# Replacements in an antibody Fv against a manganese transport regulator

The target was a manganese transport regulator from Coriobacteriia. The site was a largely helical surface that mixed hydrophobic side chains with charged ones.

Target sequence: MKQPVHESAEDYLKAVLALEREHGYVRAVDVAGRLGVSKASVSKALSKLERQKLVHVVAHDVRLTAEGRAVAERVSERHAFFRALLRAAGVEAVVADEEACRLEHCLCEDSFRKLVTALDARG

Starting Fv: VH: QVQLVQSGAEVKKPGASVKVSCKASGYLFLIAYINWVRQATGQGLEWMGWIFPAEGYTGYAQKFQGRVTMTRNTSISTAYMELSSLRSEDTAVYYCARNLLFKVPNYLDYWGQGTTVTVSS VL: QSVLTQPPSVSAAPGQKVTISCSGSSSLTSSSSISWYQQLPGTAPKLLIYDNNKRASGIPDRFSGSKSGTSATLGITGLQTGDEADYYCGTIDKSSTRPVVFGGGTKLTVL

Predicted starting complex, target first:
Amino acid sequence: MKQPVHESAEDYLKAVLALEREHGYVRAVDVAGRLGVSKASVSKALSKLERQKLVHVVAHDVRLTAEGRAVAERVSERHAFFRALLRAAGVEAVVADEEACRLEHCLCEDSFRKLVTALDARG
Amino acid sequence: QVQLVQSGAEVKKPGASVKVSCKASGYLFLIAYINWVRQATGQGLEWMGWIFPAEGYTGYAQKFQGRVTMTRNTSISTAYMELSSLRSEDTAVYYCARNLLFKVPNYLDYWGQGTTVTVSS
Amino acid sequence: QSVLTQPPSVSAAPGQKVTISCSGSSSLTSSSSISWYQQLPGTAPKLLIYDNNKRASGIPDRFSGSKSGTSATLGITGLQTGDEADYYCGTIDKSSTRPVVFGGGTKLTVL
């Protein structure tokens, strides 16, 4: 049985990016729904991310800064990579998605790049 | 042996649309971006946009916003670029090119052979 | 249009060395690595150099790359007539759409 991984800044930023691409705007309630957490937790997390200059909240619309978008895009790219790799290895789709969600945070950028390049070279 | 194989040459009249395909093989199609780059005769390379096949989202150059649509069919590992409202200045060779990751490498490591699109009245 | 500036042409005799420069805004040099592409007549571009100075697979060591300050340089030693081509530098702009930005290209003539 796997324990839930704690909500990280990266998970919030990924959720904001996904909602932005789906709807063109992002509300805290949508983030709460997507992540399965309370609105209070989302409000606290968004305030912290805004202090870190990763998001900007204007009239209830949550917007990624350039730096926040870069983080969100990196995490989303890693998710897609690990999910595709696990699926190619025969992992069932739901499990592959869950495990990709955990794996997407695990490597520094340099290690991830080297891993992807090594796997691509093998076909 | 990564390969990107593009559809054949097209001749179009002004105002028409063209759709160029790019079939990928030799790698996990979902993990890399496909970029579209064009080159008019005697001119340099002009980036048009990218598509991320895993999620289907795109980024377009402002010059082509509203006229270009990039799509993919993941089951046959194929990316598409459609350019509408064609004009004579759209006459060019159109390339697809892969970048493996969005943020780490700033390079296009494999290119299709090119598709000549001629727009003439 | 191009944020990356290259000389339009360079030339040298077989066996000699040539360099091709690529200059950009400081934002490009602080956040992005530079790649180089060779386009032989009538063919698609081919990656030569990535991450400023790393050779792509199969590229001989007479091709080299470097970056210093706001500019990057492609070096070609032991020039051969088969090196006659157009050469492009490129990078990814860190803006929200992350466009690929190319230099205007440099035509190399081997005399």

All structures and changes in binding described here were predicted, not measured. Antibody residues carry HC (heavy chain) or LC (light chain), unprefixed residues belong to the target, and numbering is sequential along each chain. Each variant was built on and compared with the template, the best design up to that point, beginning with the starting Fv.

## HC p.Leu28Ile/p.Tyr57Lys

HC Leu28 in CDR-H1 grazed Leu85 and Ala88, while HC Tyr57 in CDR-H2 lay against Arg21 and hydrogen-bonded to it. Predicted binding was weaker, and the variant could not be placed reliably. Lysine may have been repelled by Arg21, although the two replacements were not separated.

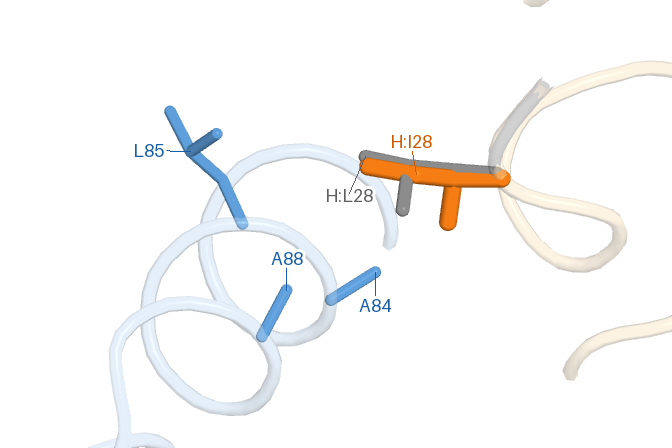
HC p.Leu28Ile overlaid on the template's pose near Ala84, Leu85 and Ala88, with the old side chain gray, the new one orange and target residues blue. Throughout, dashed lines are the polar contacts of just the one model drawn; only those that persist from model to model count as bonds in the text.

## HC p.Tyr57Glu / LC p.Arg98Lys

HC Tyr57 engaged Arg21, and LC Arg98 in CDR-L3 brushed Glu73. The pair was predicted to impair binding and gave no dependable pose. Neither charge tried at HC position 57 had helped, which suggested a role for the aromatic ring, though each came with a second replacement.

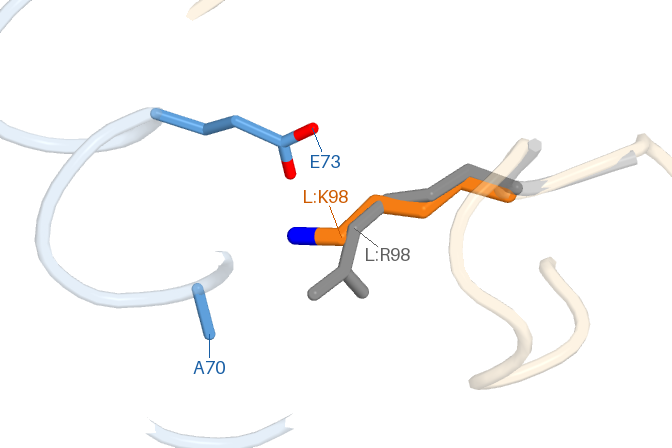
LC p.Arg98Lys overlaid on the template's pose beside Ala70 and Glu73.

## HC p.Ile31Val/p.Leu101Phe

HC Ile31 in CDR-H1 rested on Phe81, and HC Leu101 in CDR-H3 on Glu77 and Phe112. This variant was expected to be a weaker binder, and its placement was uncertain. Valine may have left a gap, or phenylalanine may have crowded the interface.

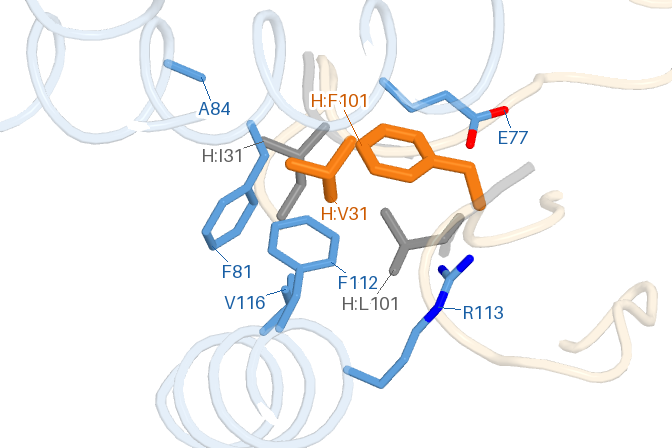
HC p.Ile31Val/p.Leu101Phe among Glu77, Phe81, Phe112 and Val116.

## HC p.Lys103Asn

HC Lys103 in CDR-H3 stretched along Ala70, Glu73 and Arg74, hydrogen-bonding to the Ala70 backbone. The replacement was predicted to improve binding and entered the template. Asparagine kept the Arg74 contact and hydrogen-bonded to Glu77, while HC Val104 gained packing on Val116. A shorter, uncharged residue probably sat more easily beside Arg74 and let the loop engage Glu77.

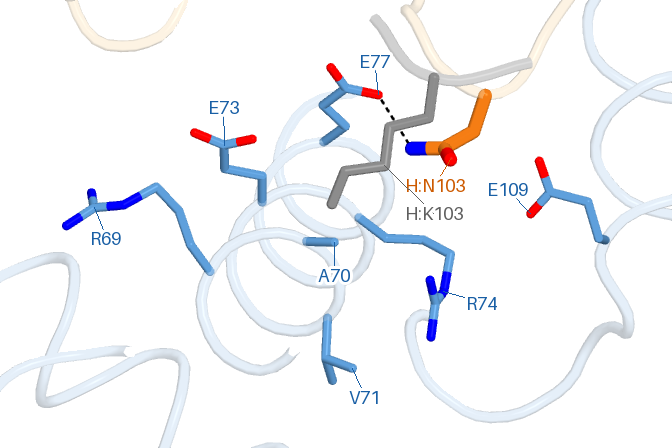
HC p.Lys103Asn with Ala70, Glu73, Arg74 and Glu77.

## HC p.Leu100Lys

HC Leu100 in CDR-H3 leaned against Asp120. Lysine there was computed to be unfavorable, even though it kept that contact and added a salt bridge to Asp120. The cost of stripping water from a charged group may have exceeded what the ion pair returned.

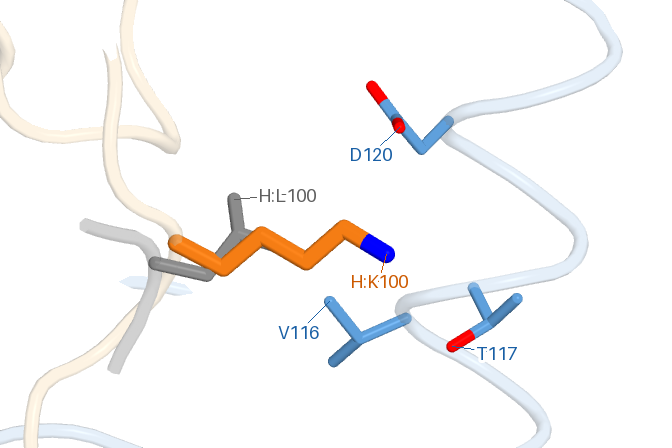
HC p.Leu100Lys beside Val116, Thr117 and Asp120.

## HC p.Asn103Gly

HC Asn103 touched Arg74 and hydrogen-bonded to Glu77. Predicted binding was about the same, so the template kept asparagine. Glycine bonded to Glu77 through its backbone, suggesting that the earlier gain owed more to removing lysine than to the asparagine side chain itself.

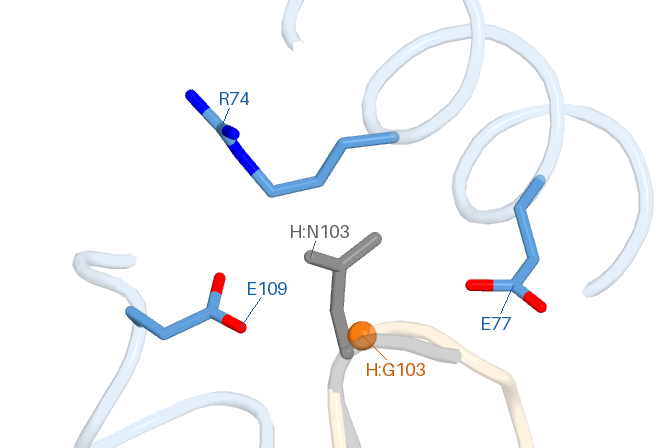
HC p.Asn103Gly near Arg74, Glu77 and Glu109.

## HC p.Tyr33Arg/p.Asn103Gly

HC Tyr33 in CDR-H1 packed against Glu77 and, like HC Asn103, hydrogen-bonded to it. Predicted binding was far weaker, with no trustworthy pose. Because glycine alone had been neutral, arginine was the likely cause. Its charge complemented Glu77, but its flexible chain probably could not reproduce the fit of the ring.

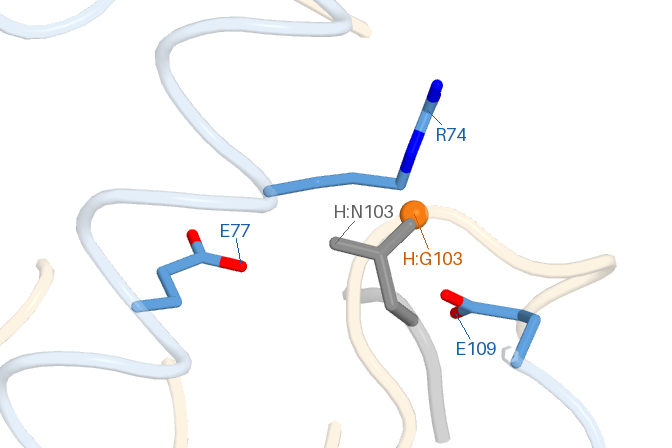
The HC p.Asn103Gly replacement of this pair, with Arg74, Glu77 and Glu109.

## HC p.Glu55Asp / LC p.Ser96Tyr

HC Glu55 in CDR-H2 only skimmed Ala80, and LC Ser96 in CDR-L3 had no consistent target contact. The variant was expected to be a stronger binder, and both replacements were carried forward. Aspartate lightly touched Arg21, while tyrosine lay against Arg69. Aromatic rings pack well on arginine, which offered a plausible explanation, but neither replacement was tested alone.

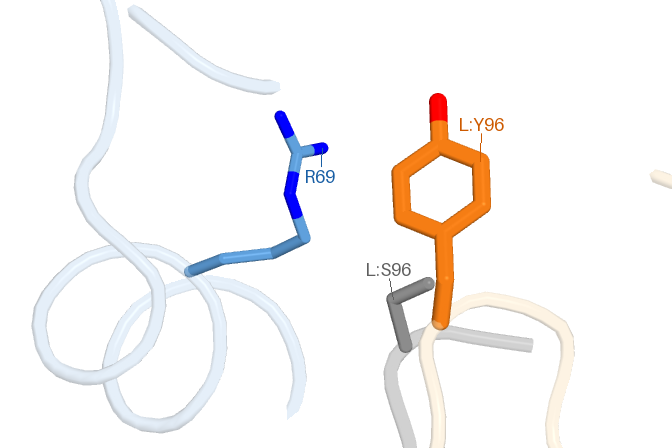
LC p.Ser96Tyr next to Arg69.

## HC p.Arg98Tyr

HC Arg98 in CDR-H3 formed a salt bridge with Asp120. Tyrosine was predicted to impair binding severely, and no reliable complex emerged. A neutral ring could not supply the ion pair, which probably anchored this side of the interface.

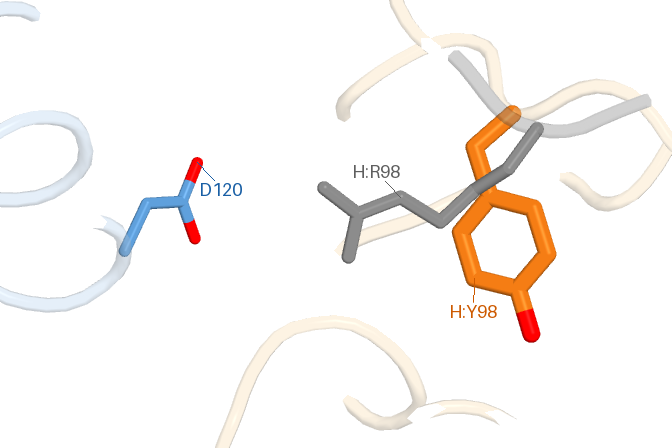
HC p.Arg98Tyr next to Asp120.

## HC p.Phe102Pro

HC Phe102 in CDR-H3 hydrogen-bonded to Glu77 through its backbone. Predicted binding was far stronger with proline, and this variant became the template. Proline packed against Arg113 and the pose shifted: HC Ile31 reached Val116 and Leu119, and HC Phe52 reached Phe81. Packing was lost between HC Leu28 and Leu85, HC Asn103 and Arg74, and HC Val104 and Arg113.

Proline has no backbone NH to donate, but it restricts a loop's shape. That restraint may have seated the heavy chain better on the hydrophobic surface, outweighing the lost hydrogen bond.

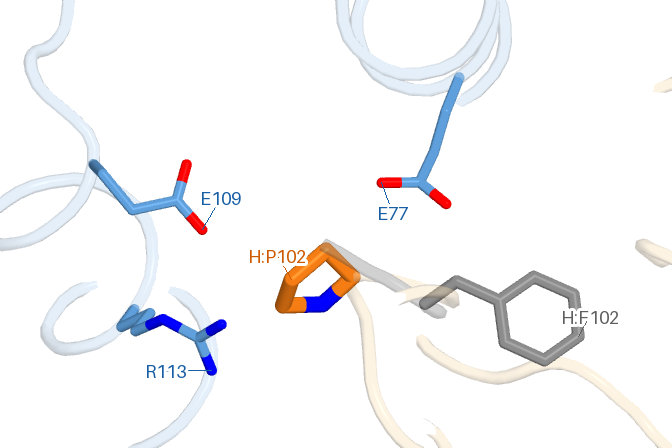
HC p.Phe102Pro with Glu77, Glu109 and Arg113.

## HC p.Ile31Phe / LC p.Arg98Glu

HC Ile31 now contacted Phe81, Val116 and Leu119, and LC Arg98 formed a salt bridge with Glu73. The pair was computed to be highly unfavorable. In a shifted pose, phenylalanine lay on Phe81, Ala84 and Leu85, and glutamate made no lasting contact. LC Lys94 picked up Glu73 and Glu77, but HC Phe52 lost Glu77 and Phe81. Extra bulk, charge repulsion or both could have been responsible.

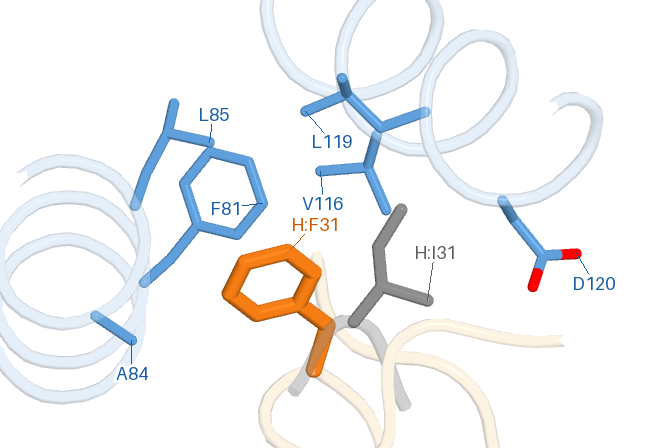
HC p.Ile31Phe among Phe81, Ala84, Leu85, Val116 and Leu119.

## HC p.Ala54His

HC Ala54 in CDR-H2 sat against Ala80. The histidine variant was expected to be a much weaker binder. It still touched Ala80, and salt bridges appeared from HC Asp55 to Arg21 and from LC Asp51 to Arg113. However, HC Ile31 lost Val116 and Leu119, and HC Phe52 lost Phe81. The larger side chain probably propped the surfaces apart.

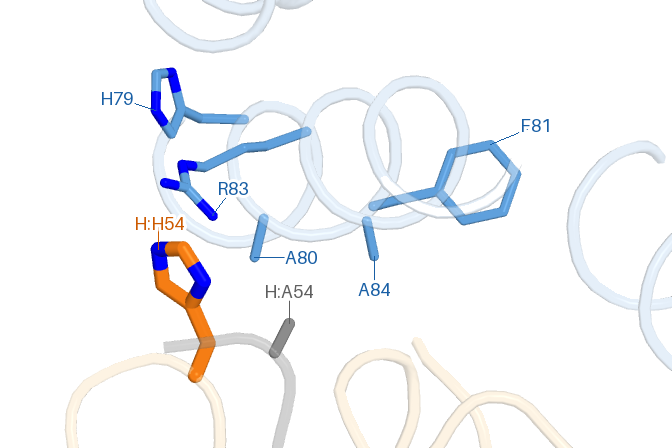
HC p.Ala54His near His79, Ala80, Phe81, Arg83 and Ala84.

## HC p.Arg98Tyr with HC Pro102 in place

HC Arg98 still paired with Asp120 in the proline-containing template. Tyrosine was again computed to be strongly unfavorable and left the pose unresolved. The improved packing elsewhere apparently had not made the salt bridge dispensable.

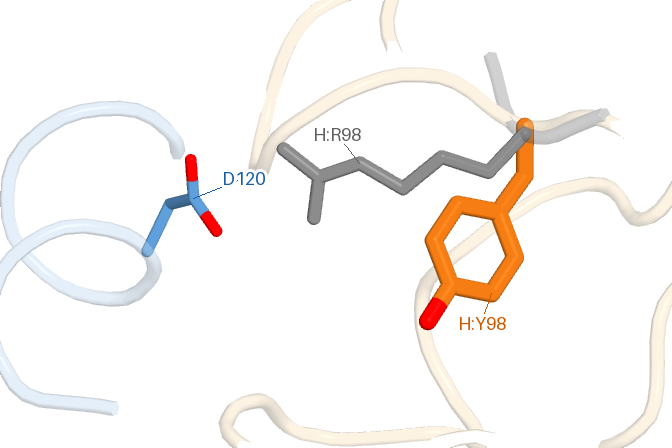
HC p.Arg98Tyr overlaid on the template's pose beside Asp120.

## HC p.Leu28Phe/p.Asp55Ala

HC Leu28 made glancing contact with Phe81, Leu85 and Gly123, and HC Asp55 rested on Ala80. Predicted binding was much weaker. Phenylalanine settled on Leu85, while alanine scarcely reached Ala80. HC Ile31 lost Val116, HC Phe52 lost Phe81, and HC Asn103 lost its backbone hydrogen bond to Glu77. Either replacement might have disturbed these central contacts.

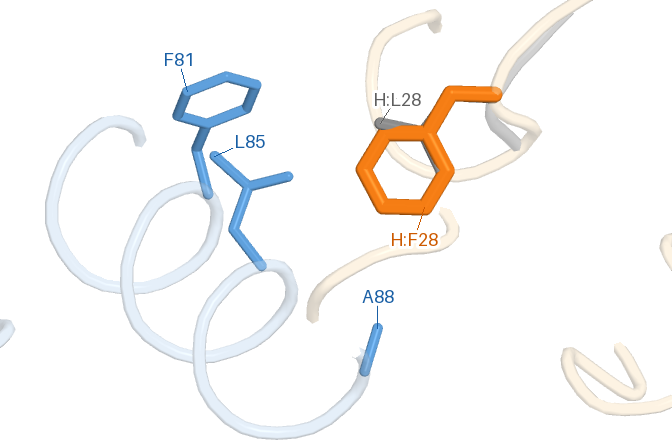
HC p.Leu28Phe with Phe81, Leu85 and Ala88.

## HC p.Asp55Tyr / LC p.Tyr96Ile

HC Asp55 touched Ala80, while LC Tyr96 lay on Arg69 and hydrogen-bonded to it and to Glu20. Together the replacements were predicted to impair binding. The new tyrosine contacted Ser76 and Ala80 and bonded to His79, and neighboring HC residues gained contacts with Leu17 and Arg21. Isoleucine stayed on Arg69 without the hydrogen bonds, and HC Ile31 and HC Phe52 lost hydrophobic packing. These losses seemed to outweigh the peripheral gains.

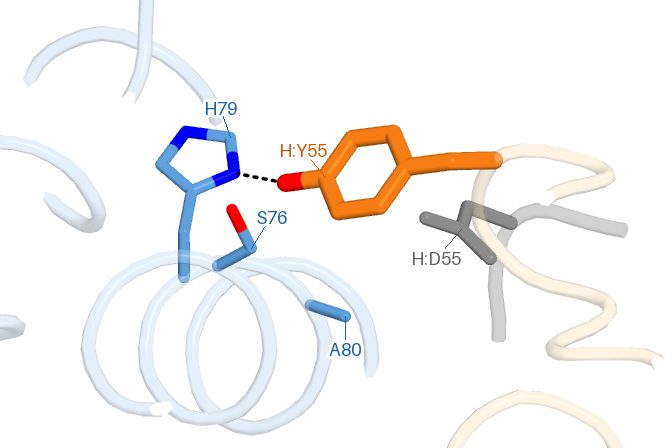
HC p.Asp55Tyr beside Ser76, His79 and Ala80.

## HC p.Arg98Asn

HC Arg98, the salt-bridge partner of Asp120, was exchanged for a small polar residue. The variant was expected to be a far weaker binder and could not be positioned with confidence. Asparagine, like tyrosine, can donate a hydrogen bond, so the position probably depended on arginine's charge and reach.

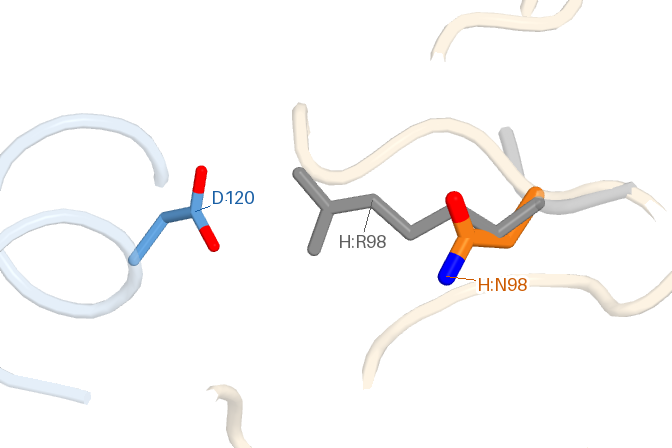
HC p.Arg98Asn overlaid on the template's pose beside Asp120.

## HC p.Leu101Val

HC Leu101 nestled among Glu77, Phe81, Phe112 and Val116. Valine was predicted to impair binding greatly. It reached only Glu77 and Phe112, while HC Ile31 lost Val116 and Leu119 and HC Tyr57 lost its hydrogen bond to Arg21. A new salt bridge from LC Arg98 to Glu77 did not compensate. The shorter, beta-branched side chain likely underfilled the center of the site.

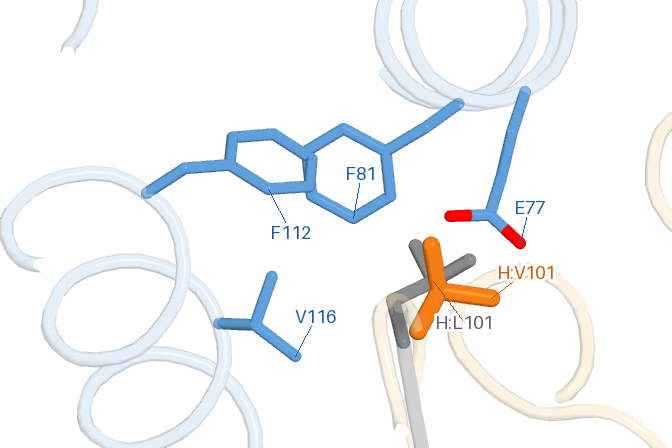
HC p.Leu101Val among Glu77, Phe81, Phe112 and Val116.

## HC p.Glu55Asp/p.Phe102Pro/p.Lys103Asn / LC p.Ser96Tyr

The best design of the series combined these four replacements and was expected to be a far stronger binder than the starting Fv. Its interface was modelled with confidence.

Final Fv: VH: QVQLVQSGAEVKKPGASVKVSCKASGYLFLIAYINWVRQATGQGLEWMGWIFPADGYTGYAQKFQGRVTMTRNTSISTAYMELSSLRSEDTAVYYCARNLLPNVPNYLDYWGQGTTVTVSS VL: QSVLTQPPSVSAAPGQKVTISCSGSSSLTSSSSISWYQQLPGTAPKLLIYDNNKRASGIPDRFSGSKSGTSATLGITGLQTGDEADYYCGTIDKSYTRPVVFGGGTKLTVL

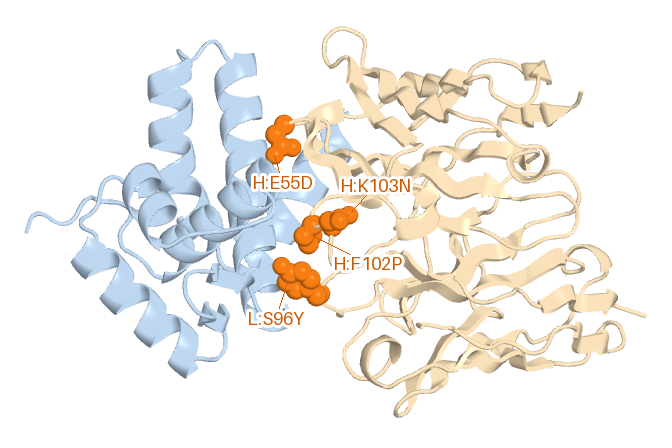
The whole final complex, with the target pale blue, the Fv pale orange and the side chains that differ from the start as orange spheres.

## What the predictions favored

The predictions favored closely fitted hydrophobic packing on Phe81, Phe112, Val116 and Leu119, supplied by HC Ile31, HC Phe52, HC Leu100 and HC Leu101. Size appeared to matter, with leucine preferred at HC position 101 and a small residue at HC position 54, facing Ala80. In CDR-H3 they also favored proline at position 102 and a short, uncharged residue at 103.

Among the polar contacts, the salt bridge from HC Arg98 to Asp120 had the clearest support, followed by HC Tyr33 on Glu77. HC Tyr57 on Arg21, LC Tyr96 on Glu20 and Arg69, and LC Arg98 on Glu73 completed the modelled interface, though these were varied only in pairs.

The changes to avoid were removing the charge at HC position 98, introducing lysine at HC position 100, enlarging HC Ala54 and shortening HC Leu101. New salt bridges or peripheral contacts did not improve predicted binding in any variant that also loosened the packing on Phe81, Val116 or Leu119.